# Side-chain changes at the interface between a nanobody and an ABM domain protein

The target was an ABM domain-containing protein from Pseudomonadota: MPTVQLTGYIDVPENLLNEVLQALPDHVHNTRAEPGCLAFNVTQQTDRPTRFDVTEQFIDRQAFESHQQRVRLSDWGRLTVDVERYYEVTEHPSED

The starting binder was a nanobody (VHH): EVQLVESGGGLVQPGGSLRLSCAASGFFFEYSVMSWVRQAPGKGLEWVATINGGGSRIDYVDSVKGRFTISRDNAKKSLYLQMNSLRAEDTAVYYCAKVNARTREIDSRGQGTLVTVSS

Computed backbone of the complex, before any changes:
């Protein structure tokens, strides 16, 4: 079954940067605890502190979509409603 | 495989309106950056408008601001361009394009739909 990979970045408004930084560790922890999450990384860029690189990997499409639904209903989702998201989402064959 | 199918082009008089549609399949449309680009006869490709996956960021080329509106319906996997107050210089083949969010380059585009603005 194909895995789902998301790569890209988000641009956080300057006025939300501190709140996003405070909320980020819990968001990462909760995502990595989801069934089917294989990898989840959000990394603040050194030279552009309002931009965060995002990489995600999930075991299948259902796990990816469940993650997206959970995030929309979460405190993270409410905090980041106005954050600009720039993503590439692809499916990859499972390796044996 | 990525498929993008444009429709809604035609012949219209100056000042008229048209609505272009693009049906998308074969990729995660709702998370993808999408653009409209156009090619006038004998000219190169010109960027017209871009919208991110969530619709929170929209950009237009200056020549169409206030006249064109890009939109998307993620449930229907469709991209739209509402074109009002059309001018002769808007005559072109219009293409729906999937854009790579990191490189900002076009990954895929459709066959195009012809818009002719003429008296």
């Amino acid at each position: 079954m194909p895995t789902v990979q998301l790569t890209g970045y988000i641009d956080v408004p300057e006025n939300l940067l501190n709140e996003v930084l405070q909320a980020l560790p819990d968001h990462v922890h909760n995502t990595r605890a989801e069934p089917g999450c294989l990898a989840f990384n959000v990394t603040q860029q050194t030279d552009r502190p309002t931009r965060f690189d995002v990489t995600e990997q999930f075991i299948d499409r259902q796990a990816f979509e469940s993650h997206q639904q959970r995030v929309r209903l979460s405190d993270w989702g409410r905090l980041t409603v106005d954050v600009e998201r720039y993503y590439e989402v692809t499916e990859h064959p499972s390796e044996d | 495989e990525v498929q993008l199918v444009e429709s809604g082009g035609g012949l219209v008089q100056p000042g008229g309106s048209l609505r272009l549609s693009c049906a998308a399949s074969g990729f995660f449309f709702e998370y993808s950056v999408m653009s409209w680009v156009r090619q006038a006869p004998g000219k190169g490709l010109e960027w017209v408008a871009t919208i991110n996956g969530g619709g929170s960021r929209i950009d237009y080329v200056d020549s169409v601001k206030g006249r064109f509106t890009i939109s998307r319906d993620n449930a229907k996997k469709s991209l739209y361009l509402q074109m009002n107050s059309l001018r002769a210089e808007d005559t072109a083949v219009y293409y729906c394009a999937k854009v790579n969010a990191r490189t900002r380059e076009i990954d895929s585009r459709g066959q195009g739909t012809l818009v002719t603005v003429s008296s």

The site comprised target strand residues V4, T7 to Y9, E84 to V89 and E91, loop residue V83, and helix residues R61, F64, E65 and Q68. In the starting model, the binder's CDR1 loop lay across the helix and neighbouring strands, CDR2 met target E84 and Y86, and CDR3 reached target G8, Y9 and Y86 to E88. Residues are numbered sequentially along each chain, not by an antibody scheme.

All structures and outcomes were computed, and nothing was measured in the laboratory. Each design was made from, and compared with, the best design so far.

## CDR3 and its neighbours in CDR1

What A101S produced was much weaker predicted binding to the target. In CDR3, A101 had rested against target Y86 and Y87 and made a backbone hydrogen bond to target E88. The serine variant could not be placed reliably, but a hydroxyl may be costly to bury against these aromatic rings. Alanine was retained.

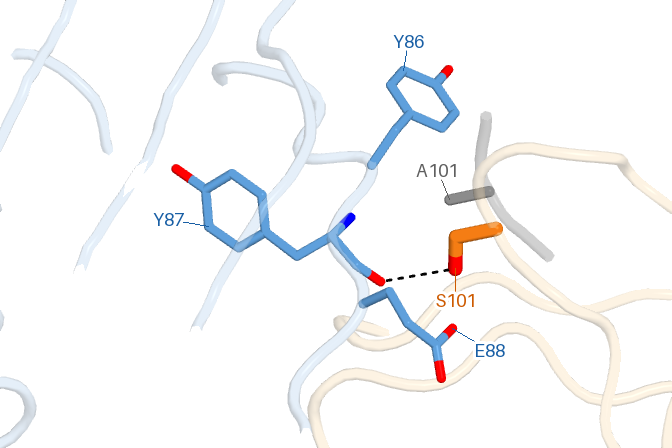
A101S beside target Y86, Y87 and E88, with the old side chain in gray, the new one in orange and target residues in blue. Only one of the repeated predictions is pictured each time, with dashes for its possible hydrogen bonds; the text follows the consensus of the predictions, so the two can differ.

The expected effect of F28W/S32Q/N100P was that binding became far weaker. In CDR1, F28 had covered target V4, R61, F64 and V89 to E91, whereas binder S32 and N100 only grazed target Y87 and E88, respectively. No dependable model of the complex emerged to show which change was responsible, and none was kept.

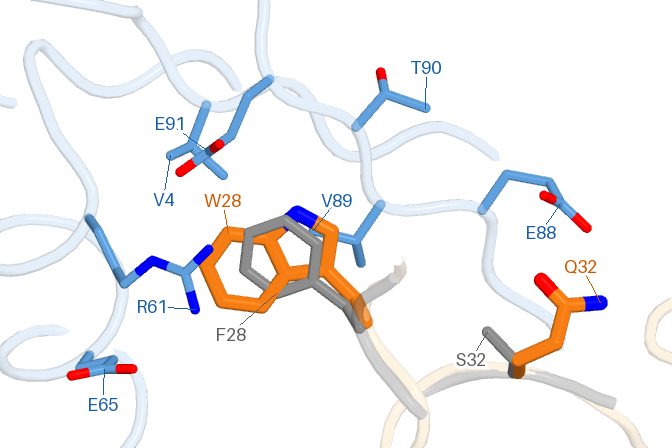
F28W and S32Q, laid onto the earlier design's pose, near target V4, R61, E88 and V89.

N100S/A101G was predicted to make the nanobody bind far worse. Its position on the target became uncertain. Glycine removes the methyl group that had met target Y86 and Y87 and may loosen CDR3, although its effect could not be separated from that of N100S. The starting sequence remained the best design so far.

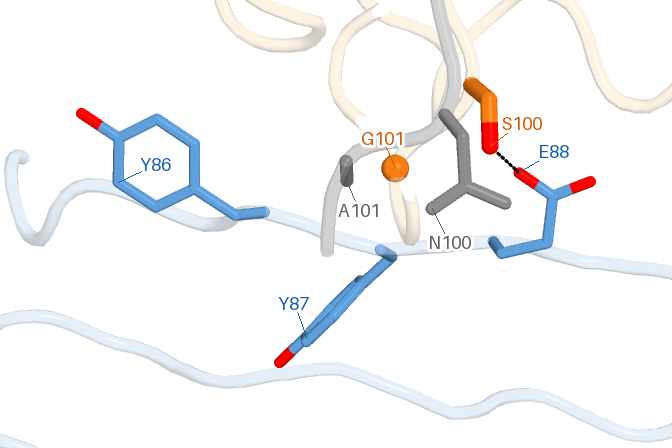
N100S and A101G with target Y86, Y87 and E88.

F28W/A101P/R102F produced tighter predicted binding. Binder W28 kept most of the phenylalanine's contacts and added a hydrogen bond to target E91. P101 lay against target Y86 and E88, with a backbone hydrogen bond to Y9 in place of that to E88. F102 spread over target T7 to Y9, where arginine had met only G8, and binder Y31 gained contact with target Y87. A stiffer, less polar CDR3 may have suited these strands, but the contributions were not isolated. All three changes were carried forward.

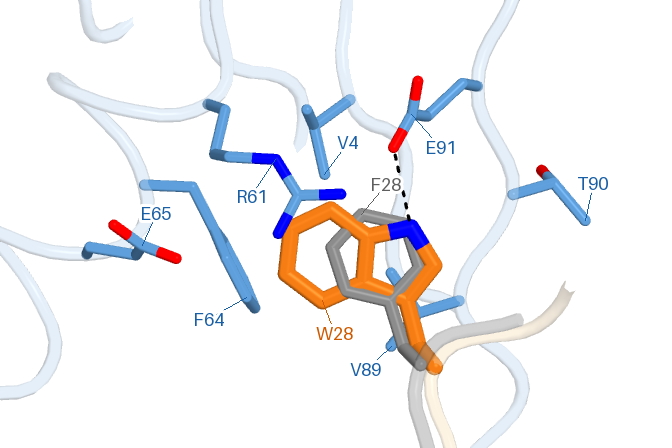
F28W among target V4, R61, F64, V89 and E91.

The computed effect of I58K/F102M was that binding became much stronger. Binder position 58, in CDR2, made no lasting contact with the target before or after, and M102 kept target T7 and G8 but not Y9. Binder W28 now reached target E65, while P101 gained target Y87 and lost its packing against E88 and its hydrogen bond to Y9. These shifts did not readily explain so large a gain. Both changes were adopted.

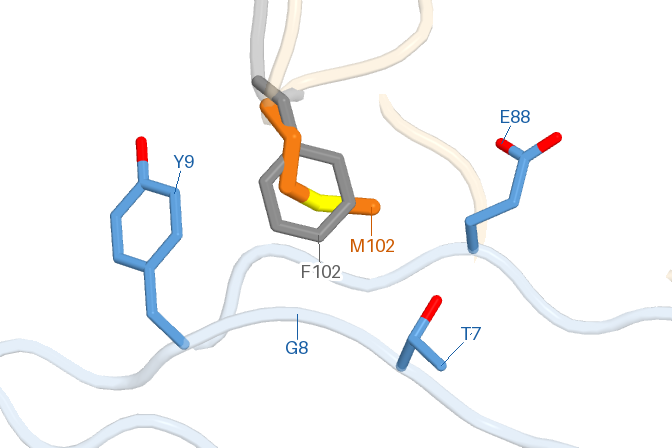
F102M beside target T7, G8, Y9 and E88.

## CDR1 against the helix and strands

W28F was predicted to leave the nanobody binding about as well as before. Phenylalanine gave up the hydrogen bond to target E91 and the contact with E65, yet still covered V4, R61, F64, V89 and E91. Aromatic packing therefore seemed to matter more than the hydrogen bond. The best design so far kept W28.

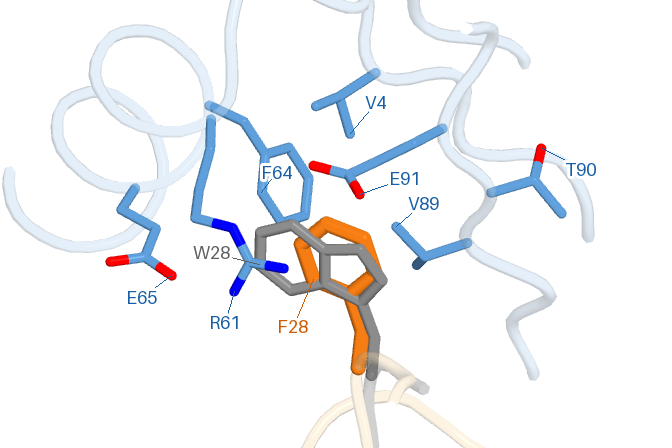
W28F with target V4, R61, F64, E65, V89 and E91.

What W28F/V33T produced was weaker modelled binding. Binder V33 had packed against target Y86, whereas threonine only brushed Y86 and Y87, and a new contact between binder M102 and target Y9 did not compensate. Because W28F alone had been neutral, the loss pointed to V33T, which puts a hydroxyl in place of a methyl beside an aromatic ring. Neither change was kept.

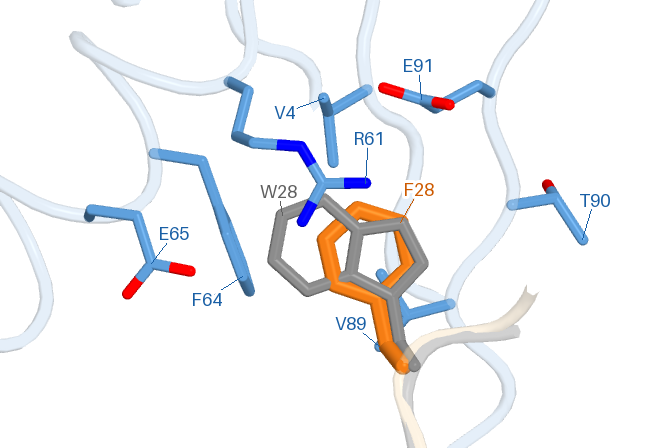
The W28F change of W28F/V33T, near target R61, F64, V89 and E91.

The expected effect of W28F/P101A/M102R was that binding weakened greatly. This design restored the starting sequence except for K58. Hydrogen bonds returned between binder A101 and target E88 and between binder R104 and target Y9, but F28 lost target F64 and R102 scarcely reached T7 and G8. Given the neutrality of W28F alone, the CDR3 pair was the likelier cause, and the design was set aside.

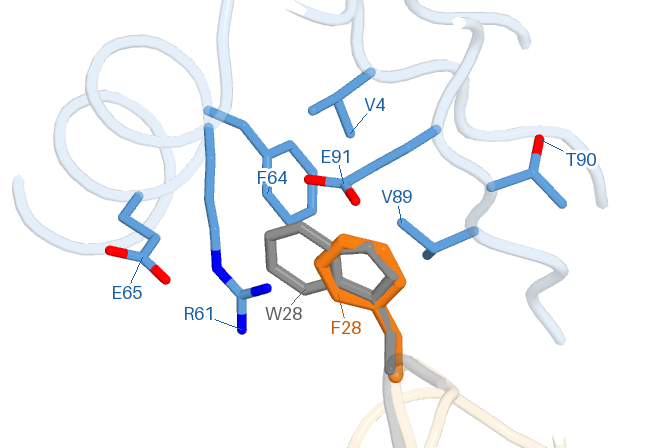
The W28F change of W28F/P101A/M102R, near target R61, F64, T90 and E91.

## The surface around target Y86 and Y87

Y31F/V99H was predicted to make the nanobody bind much worse. In CDR1, Y31 had nestled among target F64, Q68, Y87 and V89, while V99 in CDR3 lay at the fringe of target E88. The variant had no reliable placement, so either the lost hydroxyl or the larger, more polar histidine could have been at fault. Both were dropped.

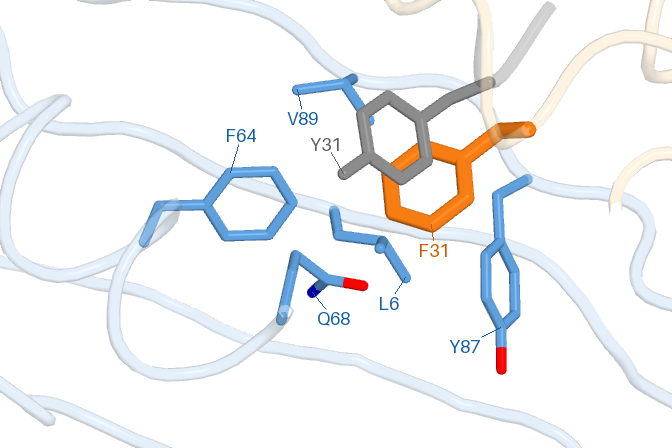
Y31F among target L6, F64, Q68, Y87 and V89.

N52R/M102S produced far weaker predicted binding. In CDR2, N52 had hydrogen-bonded to the backbone of target R85 and leaned on Y86. Arginine may be too long for that arrangement, and serine too short to replace methionine over target T7 and G8, but the modelled complex was too uncertain to confirm either idea. The pair was not retained.

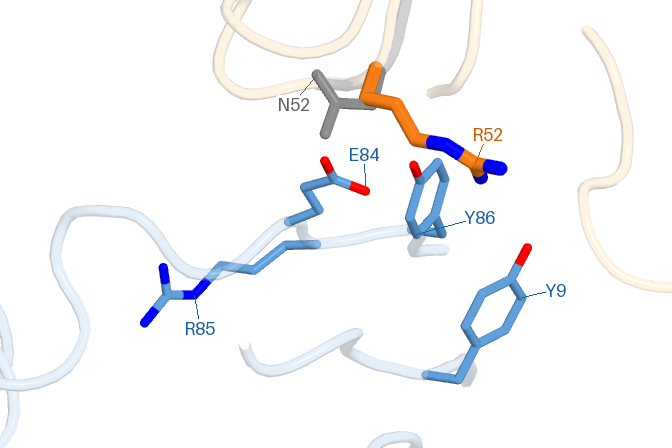
N52R, laid onto the earlier design's pose, near target Y9, E84, R85 and Y86.

The computed effect of V33I/M102Q was that binding became much weaker. Binder I33 still met target Y86, but Q102 made only glancing contact with T7 and G8. Elsewhere, binder P101 gained target E88 and W28 lost target E65. The contacts suggested that a polar amide was a poor substitute for methionine, although the branched isoleucine may also have contributed. The best design so far was unchanged.

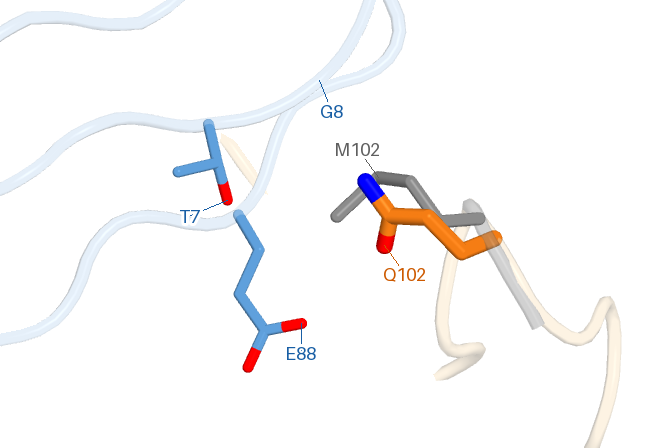
M102Q beside target T7, G8 and E88.

Y31H/N52R/K98R was predicted to make the nanobody bind far worse. The changes affected the aromatic packing of binder Y31, the hydrogen bond from N52 to the target backbone, and the salt bridge from K98 to target E88. Arginine preserves lysine's charge but not its shape. With no trustworthy complex to inspect, the loss could not be apportioned, and all three were discarded.

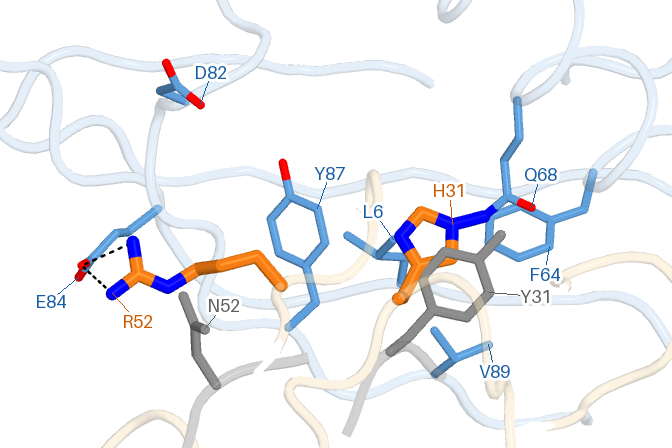
Y31H and N52R with target F64, Q68, E84, Y87 and V89.

What V33L produced was tighter predicted binding to the target. Like valine, leucine at this CDR1 position lay against target Y86. Binder R104 regained its hydrogen bond to target Y9, and W28 lost contact with target E65. Leucine is nonpolar, reaches further and branches farther from the backbone, which plausibly gave a better fit to the ring. This became the best design so far.

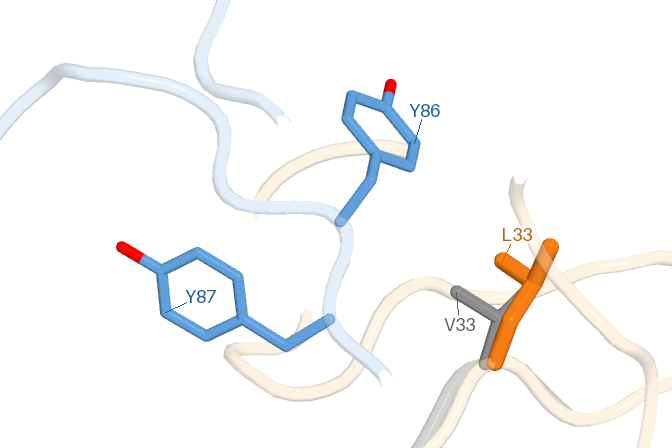
V33L beside target Y86 and Y87.

The expected effect of Y31R/L33I/N100L was that binding grew much weaker. The nanobody could no longer be positioned with confidence. Arginine brought a charge to where binder Y31 had met the largely nonpolar target F64, Y87 and V89, which may have been unfavourable. However, the altered branching beside target Y86 and the new leucine near target E88 were not tested separately. None was carried forward.

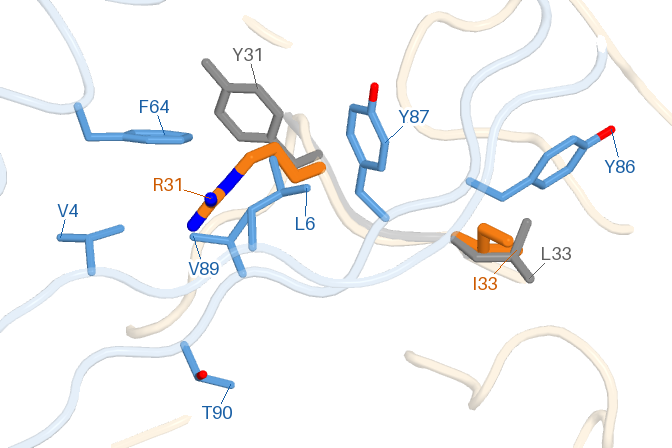
Y31R and L33I, laid onto the earlier design's pose, near target F64, Y86, Y87 and V89.

## The flanks of the site

W28F, now alongside L33, was predicted to make little difference to binding. Phenylalanine occupied the same patch and added contact with target T90, without the hydrogen bond to E91. This again suggested that either aromatic side chain could serve, and W28 stayed.

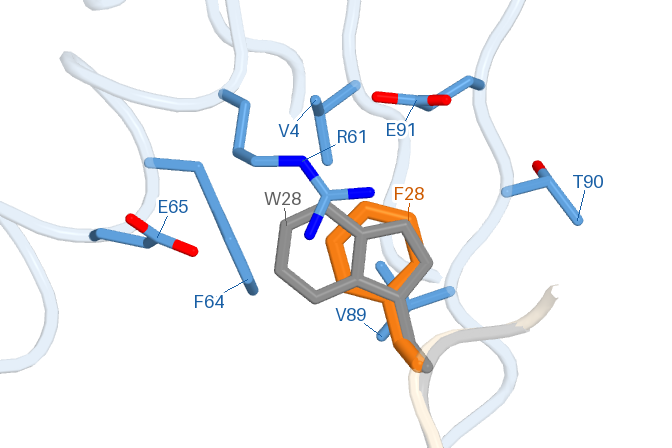
W28F with target V4, R61, F64, V89, T90 and E91.

W28I produced far weaker modelled binding. Isoleucine retained target R61, V89 and E91 but lost V4 and F64, and a new hydrogen bond from binder N100 to target E88 did not make up the difference. Set against the tolerance for phenylalanine, this implied that hydrophobicity alone was insufficient and that a broad ring was needed to span the helix and strands. The change was rejected.

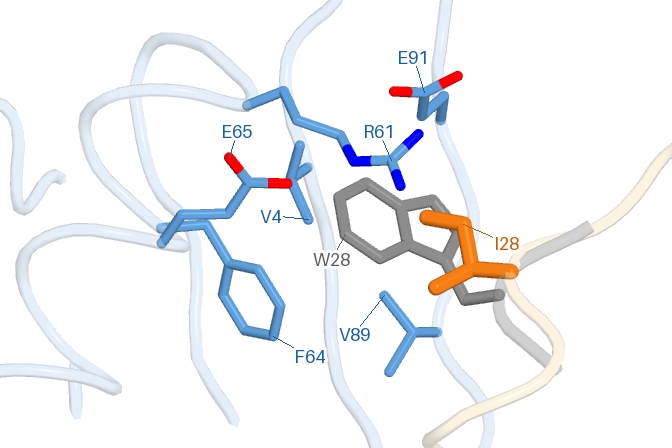
W28I among target V4, R61, F64, V89 and E91.

The computed effect of Y31L/L33R/N52D was that binding fell sharply. The variant found no well-defined position on the target. It lacked the ring at binder position 31 and carried charges at positions 33 and 52, both of which had rested on target Y86. Any of these changes could have disrupted packing, and none was kept.

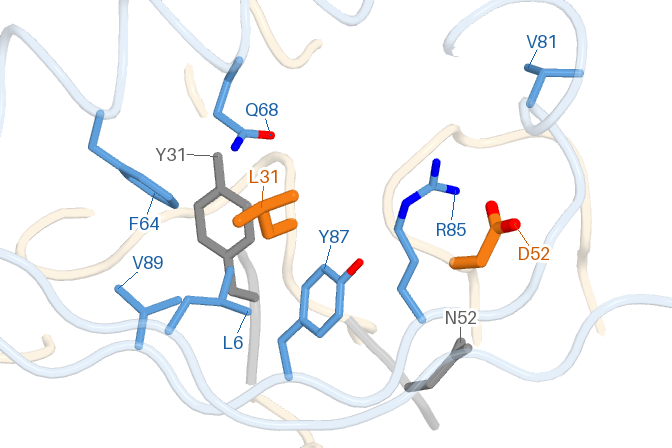
Y31L and N52D with target F64, Q68, R85, Y87 and V89.

G53E was predicted to make the nanobody bind much worse. In CDR2, G53 had hardly touched target R85. Glutamate packed against that arginine, but no salt bridge appeared, and binder Y31 lost target Y87. The loop may depend on glycine's small size or backbone freedom, so that even an oppositely charged neighbour could not repay the added side chain. Glycine was retained.

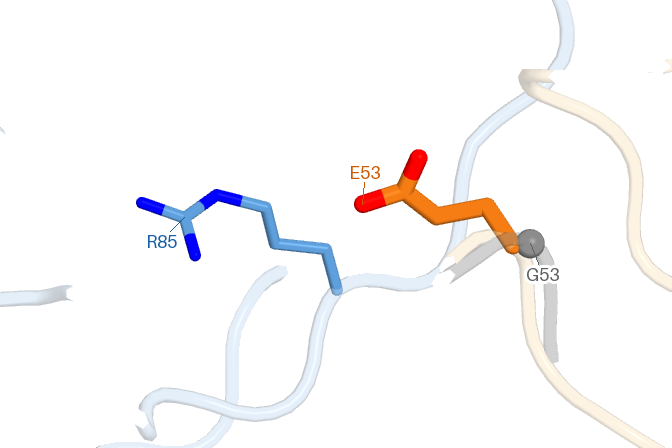
G53E beside target R85.

What M102R/R104K produced was weaker predicted binding. Binder R102 lay over target G8 and Y9, hydrogen-bonded to the G8 backbone and formed a salt bridge with target D53. K104 preserved the hydrogen bond to target Y9, but binder P101 lost target Y87. The new polar contacts may not have offset that loss and the cost of stripping water from charged groups, though neither change was isolated. Both were left out.

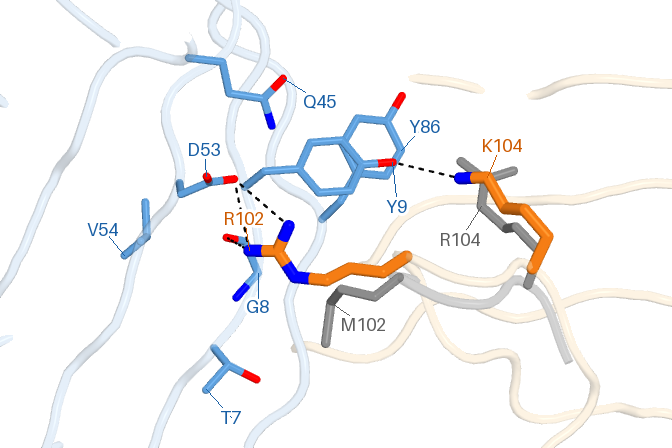
M102R and R104K with target T7, G8, Y9 and D53.

## The interface as a whole

The best design overall carried F28W/V33L/I58K/A101P/R102M. Its interface was modelled with confidence, and it was predicted to bind far better than the starting nanobody.

Its sequence was: EVQLVESGGGLVQPGGSLRLSCAASGFWFEYSLMSWVRQAPGKGLEWVATINGGGSRKDYVDSVKGRFTISRDNAKKSLYLQMNSLRAEDTAVYYCAKVNPMTREIDSRGQGTLVTVSS

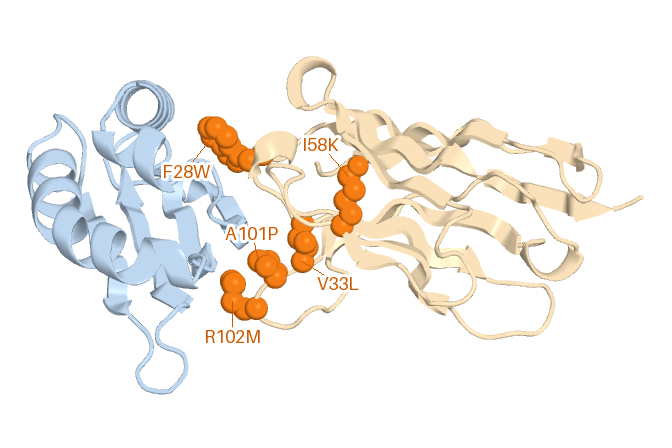
The final complex, with the target in pale blue, the binder in pale orange and side chains that differ from the start as orange spheres.

The predictions favoured an aromatic residue, tryptophan or phenylalanine, at binder position 28 to span target V4, R61, F64 and V89. Against target Y86, they preferred leucine to valine at binder position 33. In CDR3 they favoured P101 on target Y86 and Y87 and M102 over T7 and G8. Both arrived with other changes, as did binder K58, whose role remained unexplained.

The best design also kept binder Y31 against target F64, Q68, Y87 and V89, hydrogen bonds from N52 to the target R85 backbone and from R104 to target Y9, and salt bridges from R57 and K98 to target E84 and E88, respectively. Every design that replaced binder Y31 or N52 fared far worse, though never with that change alone.

The predictions argued against isoleucine at binder position 28, serine at 101 and glutamate in place of G53, and less directly against polar or charged side chains at 33 and 102. Overall, they favoured close aromatic and nonpolar packing, with the surrounding polar contacts left in place, over additional hydrogen bonds or salt bridges gained at the expense of that packing.